Researcher: The surface this nanobody covers is a mostly helical patch, with hydrophobic side chains beside acidic ones, on an anti-sigma regulatory factor (Ser/Thr protein kinase) from Nonomuraea.

Target: MKTLRFRLPDLPQVRQFVEEGARGAGMPEEAIADFVIAVNEVATNAVTHGTTDGQVRLWPDGDEIVVEVHDNGIWKPGPMPGSVGGMGLWVARMLALDLSLRVGDHGSTVVMRFQGKG

Starting nanobody: QVQLVETGGGLVQPGGSLRLSCTASGFTSSGHLRTWYRQAPGKQRELVAVISTNGLKSNYTDSVRGRFTISRDNTKNMVYLQMNSLKPEDTAVYYCNVYNTESWGQGTQVTVSS

How do they meet?

Modeller: All structures and binding effects here come from computation, not measurement. Numbering runs sequentially along each chain, without an antibody scheme.

In the binder's CDR1, Leu33 rests against target Ile37 and Leu95. In CDR2, Val50 and Asn59 cover target Trp90 and Met94, Thr53 hydrogen-bonds to target Asp34, and Lys57 bonds to the backbone of target Leu95. In CDR3, Tyr99 lies against target Ile37, Met87 and Val91 and hydrogen-bonds to target Glu41. From the framework, Tyr37 meets target Val84, and Leu47 meets target Met87 and Trp90.

Each candidate is compared with the reference, the best design so far.

Researcher: Will the target be bound less tightly after V50T and T53K?

Modeller: Yes, far less tightly, by prediction. The candidate has no reliable bound arrangement, so only the old contacts offer clues. Threonine brings a hydroxyl to a hydrophobic spot by target Trp90 and Met94, while lysine, despite its attractive charge, may disrupt the close hydrogen bonds to target Asp34. Either could be responsible. The start remains the reference.

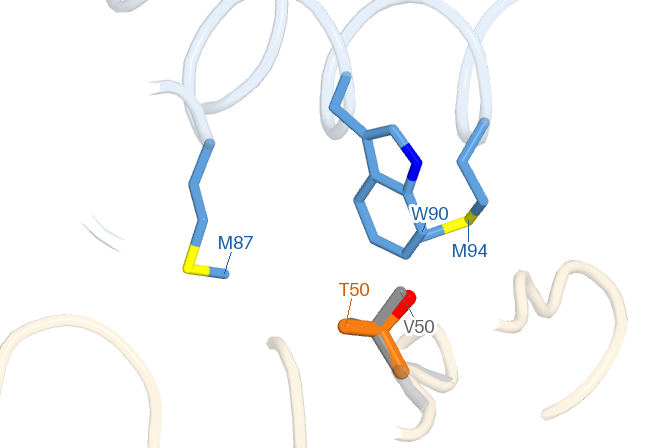
V50T laid onto the earlier pose, with the old side chain gray, the new one orange, and target Met87, Trp90 and Met94 blue. The close-ups each come from a single predicted structure, whose polar contacts are dashed; only those that persist from model to model count as bonds in the text.

Researcher: Up, down or flat: binding after T53R and Y99N?

Modeller: Down, in the prediction. Again the binder cannot be placed with confidence. Asparagine is probably too small to replace tyrosine's ring against target Ile37, Met87 and Val91, and arginine may not reproduce threonine's fit at target Asp34. Neither swap is kept.

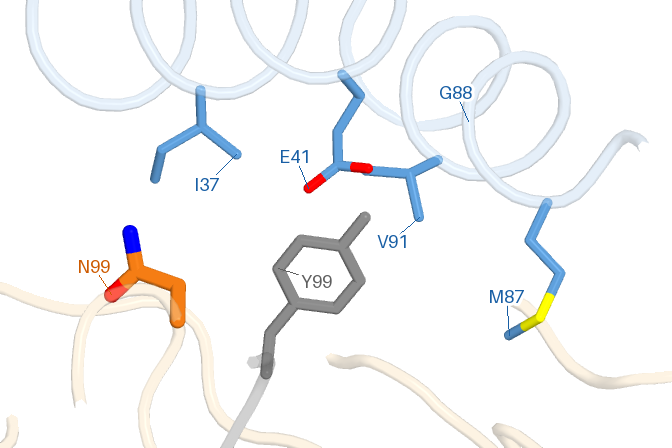
Y99N with target Ile37, Glu41, Met87 and Val91.

Researcher: Is binding gained or reduced with L33S and N100F?

Modeller: Predicted binding is reduced, so both are dropped. The new contacts are uncertain, but serine would give up much of leucine's hydrophobic contact with target Ile37 and Leu95. Binder Asn100 only grazes target Glu41, and phenylalanine offers that carboxylate no polar partner.

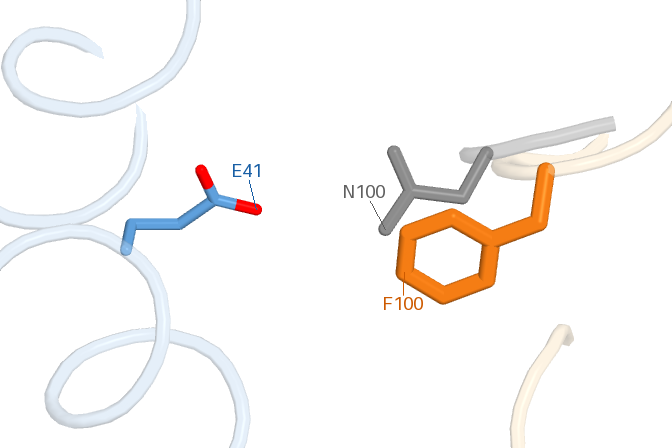
N100F laid onto the earlier pose, beside target Glu41.

Researcher: Will the target be held less tightly after N100R alone?

Modeller: No, more tightly, as modelled. Where asparagine hardly reaches target Glu41, arginine forms a salt bridge with it. Its length and positive charge plausibly explain the gain. This candidate becomes the reference.

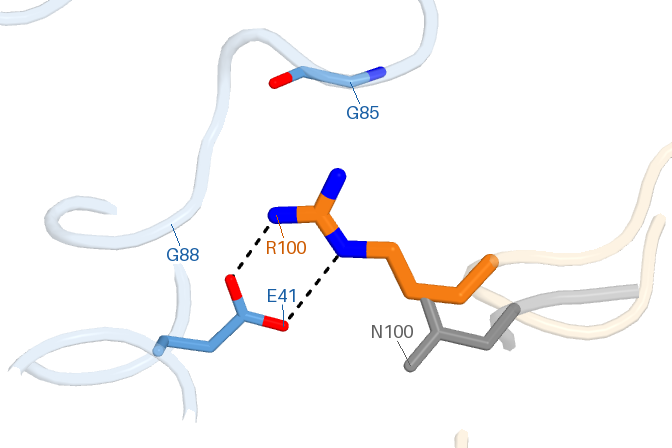
N100R with target Glu41, Gly85 and Gly88.

Researcher: Does binding go up, go down or stay flat after S30R?

Modeller: It is predicted to stay about flat. Neither serine nor arginine at this CDR1 position makes lasting contact with the target, so the added charge apparently finds no partner. The reference keeps Ser30.

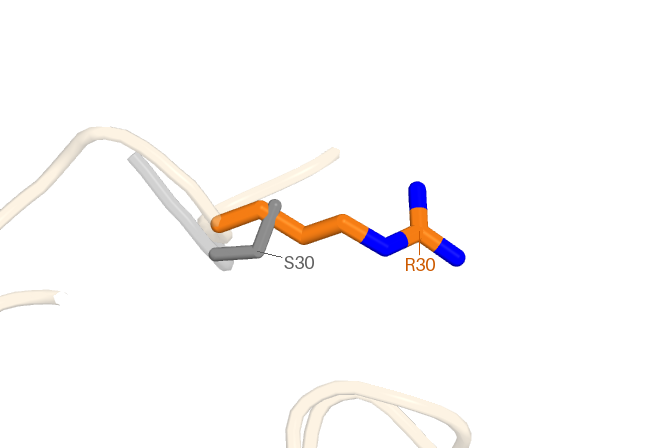
S30R, with no target residue near enough to draw.

Researcher: Is binding gained or reduced with N59P and Y99F?

Modeller: Greatly reduced, the prediction says. Proline still lies against target Trp90 and Met94, and phenylalanine against target Glu41, Met87 and Val91, but the hydrogen bond to Glu41 goes with tyrosine's hydroxyl. Binder Thr53 picks up contact with target Ala33. The lost bond may matter, or proline may strain the CDR2 backbone; the pair cannot tell us which. Both are discarded.

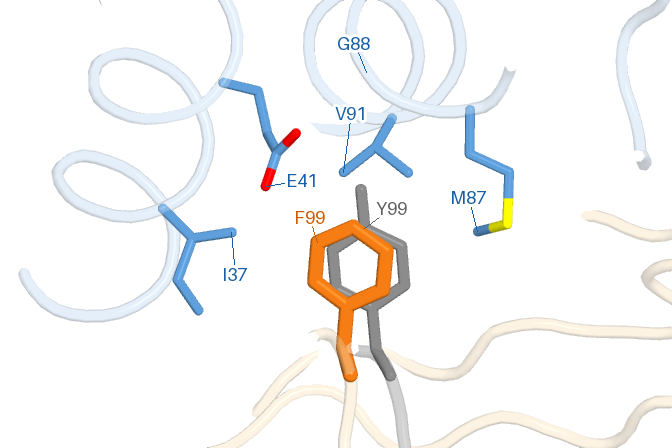
Y99F with target Ile37, Glu41, Met87 and Val91.

Researcher: Will H32K loosen the hold on the target?

Modeller: Yes, the computed hold is looser. Neither histidine nor lysine here touches the target steadily, so the contacts don't explain it. Binder His32 stays in CDR1.

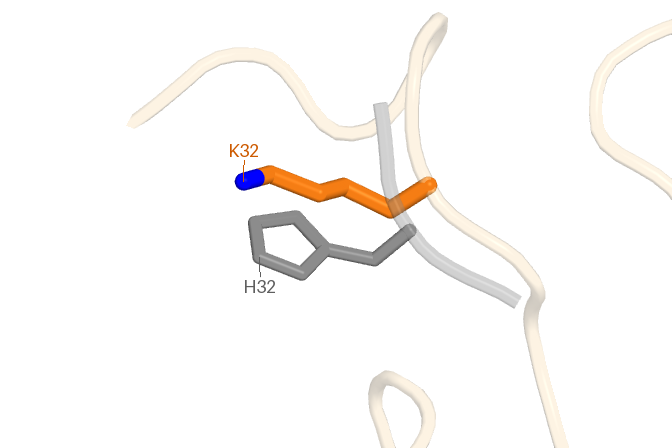
H32K, with no target residue within drawing range.

Researcher: Up, down or flat after K57M?

Modeller: Roughly flat, for predicted binding. Methionine loses lysine's hydrogen bond to the backbone of target Leu95 and its contact with target Met94, but still leans on Leu95 and now meets target Asp34. Either the bond contributes little or the new packing compensates. The reference retains Lys57.

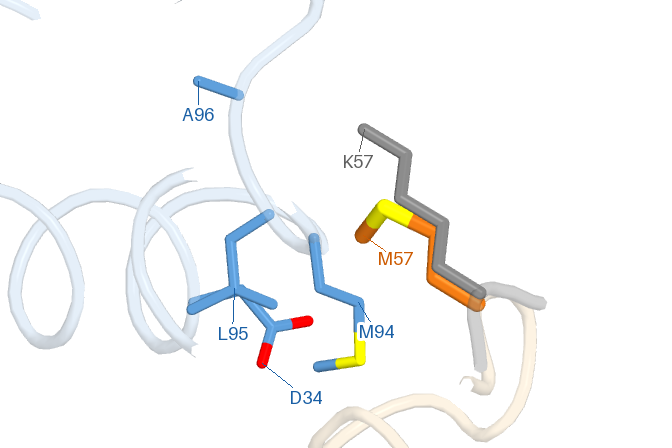
K57M with target Asp34, Met94, Leu95 and Ala96.

Researcher: Is binding gained or reduced with L33Y and S58D?

Modeller: Sharply reduced, as computed, and no trustworthy complex emerges. Tyrosine may be too bulky for leucine's place against target Ile37 and Leu95. Binder Ser58 only brushes target Met94, but aspartate would bring negative charge toward a surface that is already acidic. Neither goes forward.

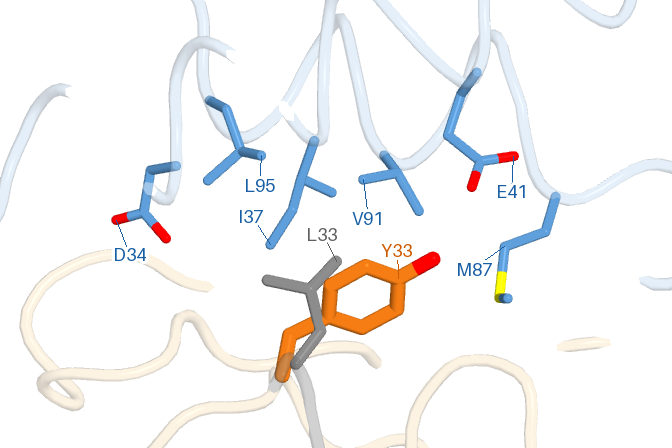
L33Y among target residues including Ile37, Val91 and Leu95.

Researcher: Will the target be bound less tightly after L33F and S52E?

Modeller: Yes, it is expected to be bound much less tightly. The binder's placement is again uncertain. Phenylalanine stays hydrophobic, but its rigid ring may fit target Ile37 and Leu95 poorly. Binder Ser52 lightly touches target Asp34, Met94 and Leu95, where glutamate could crowd the interface and repel the aspartate. The reference stands.

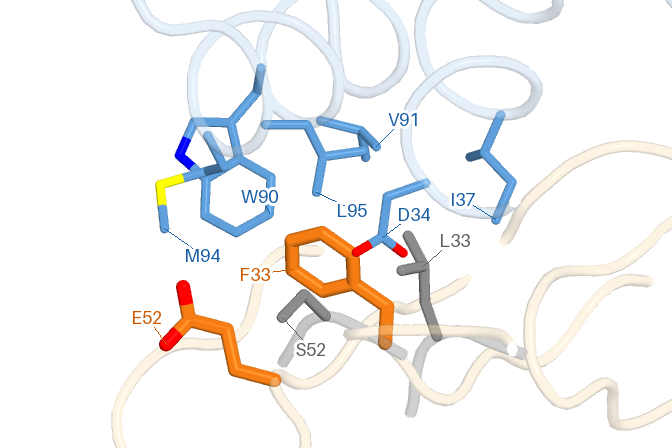
L33F and S52E with target Asp34, Ile37, Met94 and Leu95.

Researcher: Up, down or flat: binding after L56K and R100N?

Modeller: Down, as modelled. The salt bridge to target Glu41 shrinks to a glancing contact, although binder Tyr99 gains contact with target Ile37. Binder position 56 has no steady partner with either residue. Since R100N undoes a swap that helps on its own, it is the likely cause. The reference keeps Leu56 and Arg100.

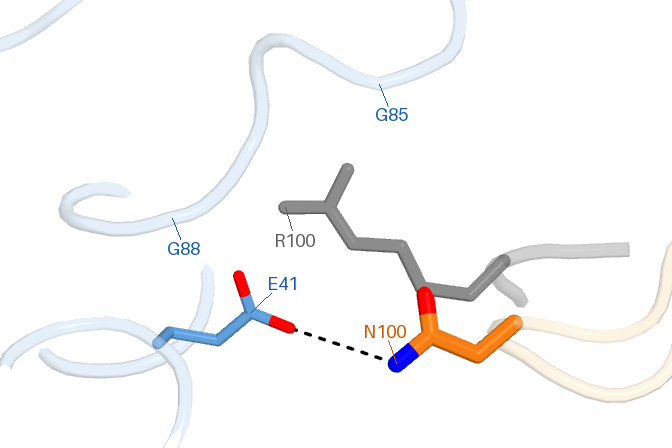
R100N with target Glu41, Gly85 and Gly88.

Researcher: Is binding gained or reduced with K57P and Y99H?

Modeller: Heavily reduced, by prediction, with no dependable picture of the complex. Proline cannot make lysine's bond to target Leu95, but methionine is tolerated without it, so any harm from proline more likely involves backbone shape or lost packing. Histidine is shorter and more polar than tyrosine, and may fail to reach target Glu41 while covering target Met87 and Val91. Both are left behind.

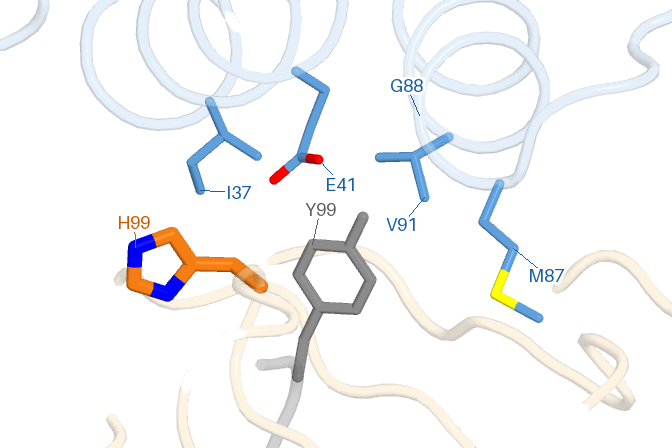
Y99H with target Ile37, Glu41, Met87 and Val91.

Researcher: Will binding be weaker after N54W and S58P?

Modeller: Yes, far weaker in the prediction. Binder Asn54 only skims target Glu30 and Asp34, whereas tryptophan rests on target Pro28, Glu30 and Ala31, with a backbone hydrogen bond to Asp34. Binder Tyr99 also gains target Ile37, and proline, like serine, just grazes target Met94. These richer contacts don't account for the loss. Proline may distort CDR2, though tryptophan cannot be cleared. Neither is adopted.

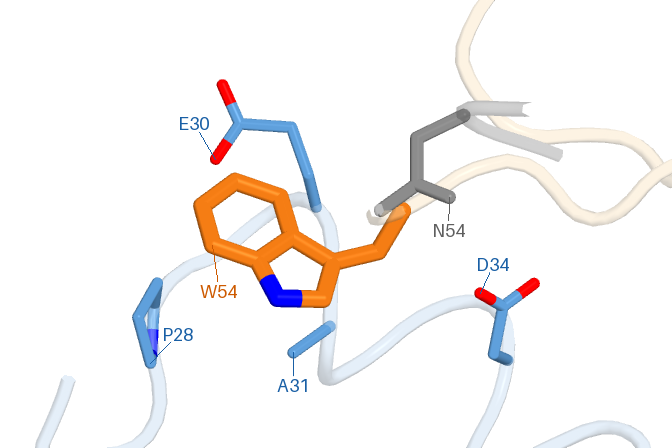
N54W with target Pro28, Glu30, Ala31 and Asp34.

Researcher: Up, down or flat after S29I and G31K?

Modeller: Predicted binding goes up. The contacts show no reason: binder position 29 still has no steady partner, and position 31 still only brushes target Ile37. The swaps might favor a useful CDR1 shape, or lysine might feel the target's acidic residues from a distance, but that is conjecture. Both join Arg100 in the new reference.

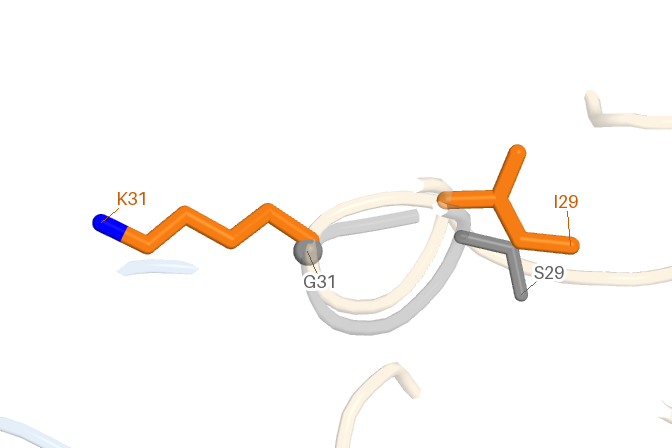
G31K and S29I, with no target residue close enough to show.

Researcher: Is binding gained or reduced with V50L and R100Q?

Modeller: Reduced by a wide margin, as computed. Glutamine hydrogen-bonds to target Glu41 but lacks the charge for a salt bridge. Leucine still meets target Trp90 and Met94, though its extra bulk may crowd a place that suits valine. Both could contribute, and the reference is unchanged.

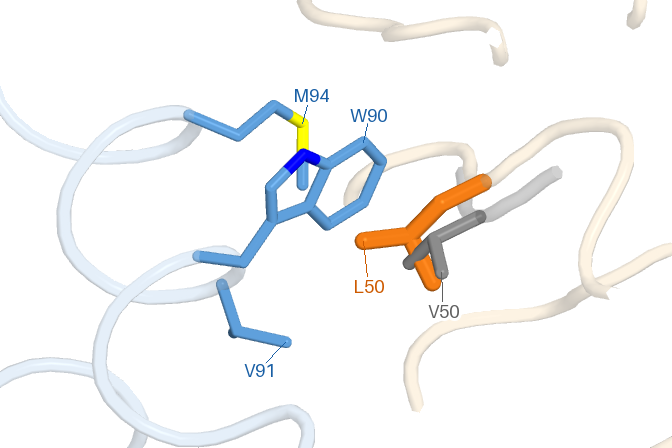
V50L with target Trp90, Val91 and Met94.

Researcher: Will the target be bound less tightly after N54T and L56K?

Modeller: No, more tightly, the prediction says. Threonine, like asparagine, only skims target Glu30 and Asp34, and lysine finds no steady partner, so the contacts leave this unexplained. Trading leucine for a positive charge might suit the acidic surface, but L56K also appears in a losing pair, with R100N, and neither swap is seen alone. Both are carried forward.

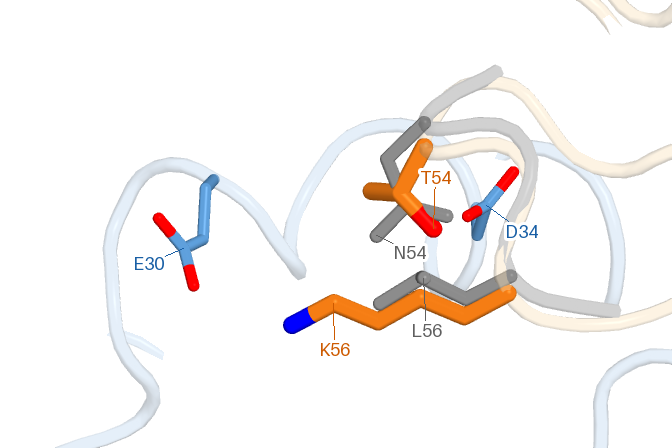
N54T and L56K with target Glu30 and Asp34.

Researcher: Which design comes out best overall?

Modeller: That one, carrying S29I, G31K, N54T, L56K and N100R. It is predicted to bind far better than the start, and its interface is modelled with confidence.

Final nanobody: QVQLVETGGGLVQPGGSLRLSCTASGFTISKHLRTWYRQAPGKQRELVAVISTTGKKSNYTDSVRGRFTISRDNTKNMVYLQMNSLKPEDTAVYYCNVYRTESWGQGTQVTVSS

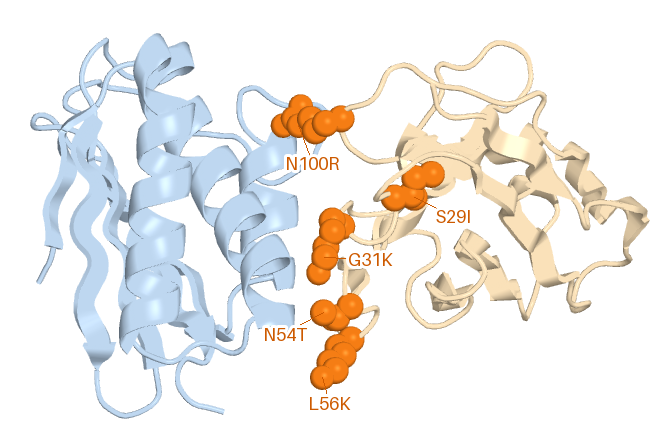
The whole final complex, with the target pale blue, the binder pale orange, and side chains that differ from the start as orange spheres.

Researcher: What does this target want from a binder?

Modeller: The predictions favor close-fitting cover for its hydrophobic patch and polar partners for its acids. The cover comes from an aliphatic Leu33 on target Ile37 and Leu95, compact Val50 and Asn59 on target Trp90 and Met94, and framework Leu47, never varied, on target Pro81, Met87 and Trp90. Small, polar binder Thr53 serves target Asp34. Binder Tyr99 supplies a ring for target Met87 and Val91 and a hydroxyl for target Glu41. The clearest single lesson is a long, positive side chain at binder position 100, pairing with that same glutamate.

Binder position 57 accepts lysine or methionine. At the rim, the favored pairs, Ile29 with Lys31 and Thr54 with Lys56, each add a lysine, yet positive charge is no general recipe, as S30R and H32K show.

The predictions disfavor candidates with prolines or acids in CDR2, long basic residues at binder position 53, serine or aromatic rings at 33, or replacements for binder Val50 or Tyr99. Those warnings all come from paired swaps, so each one's share of the blame remains an inference.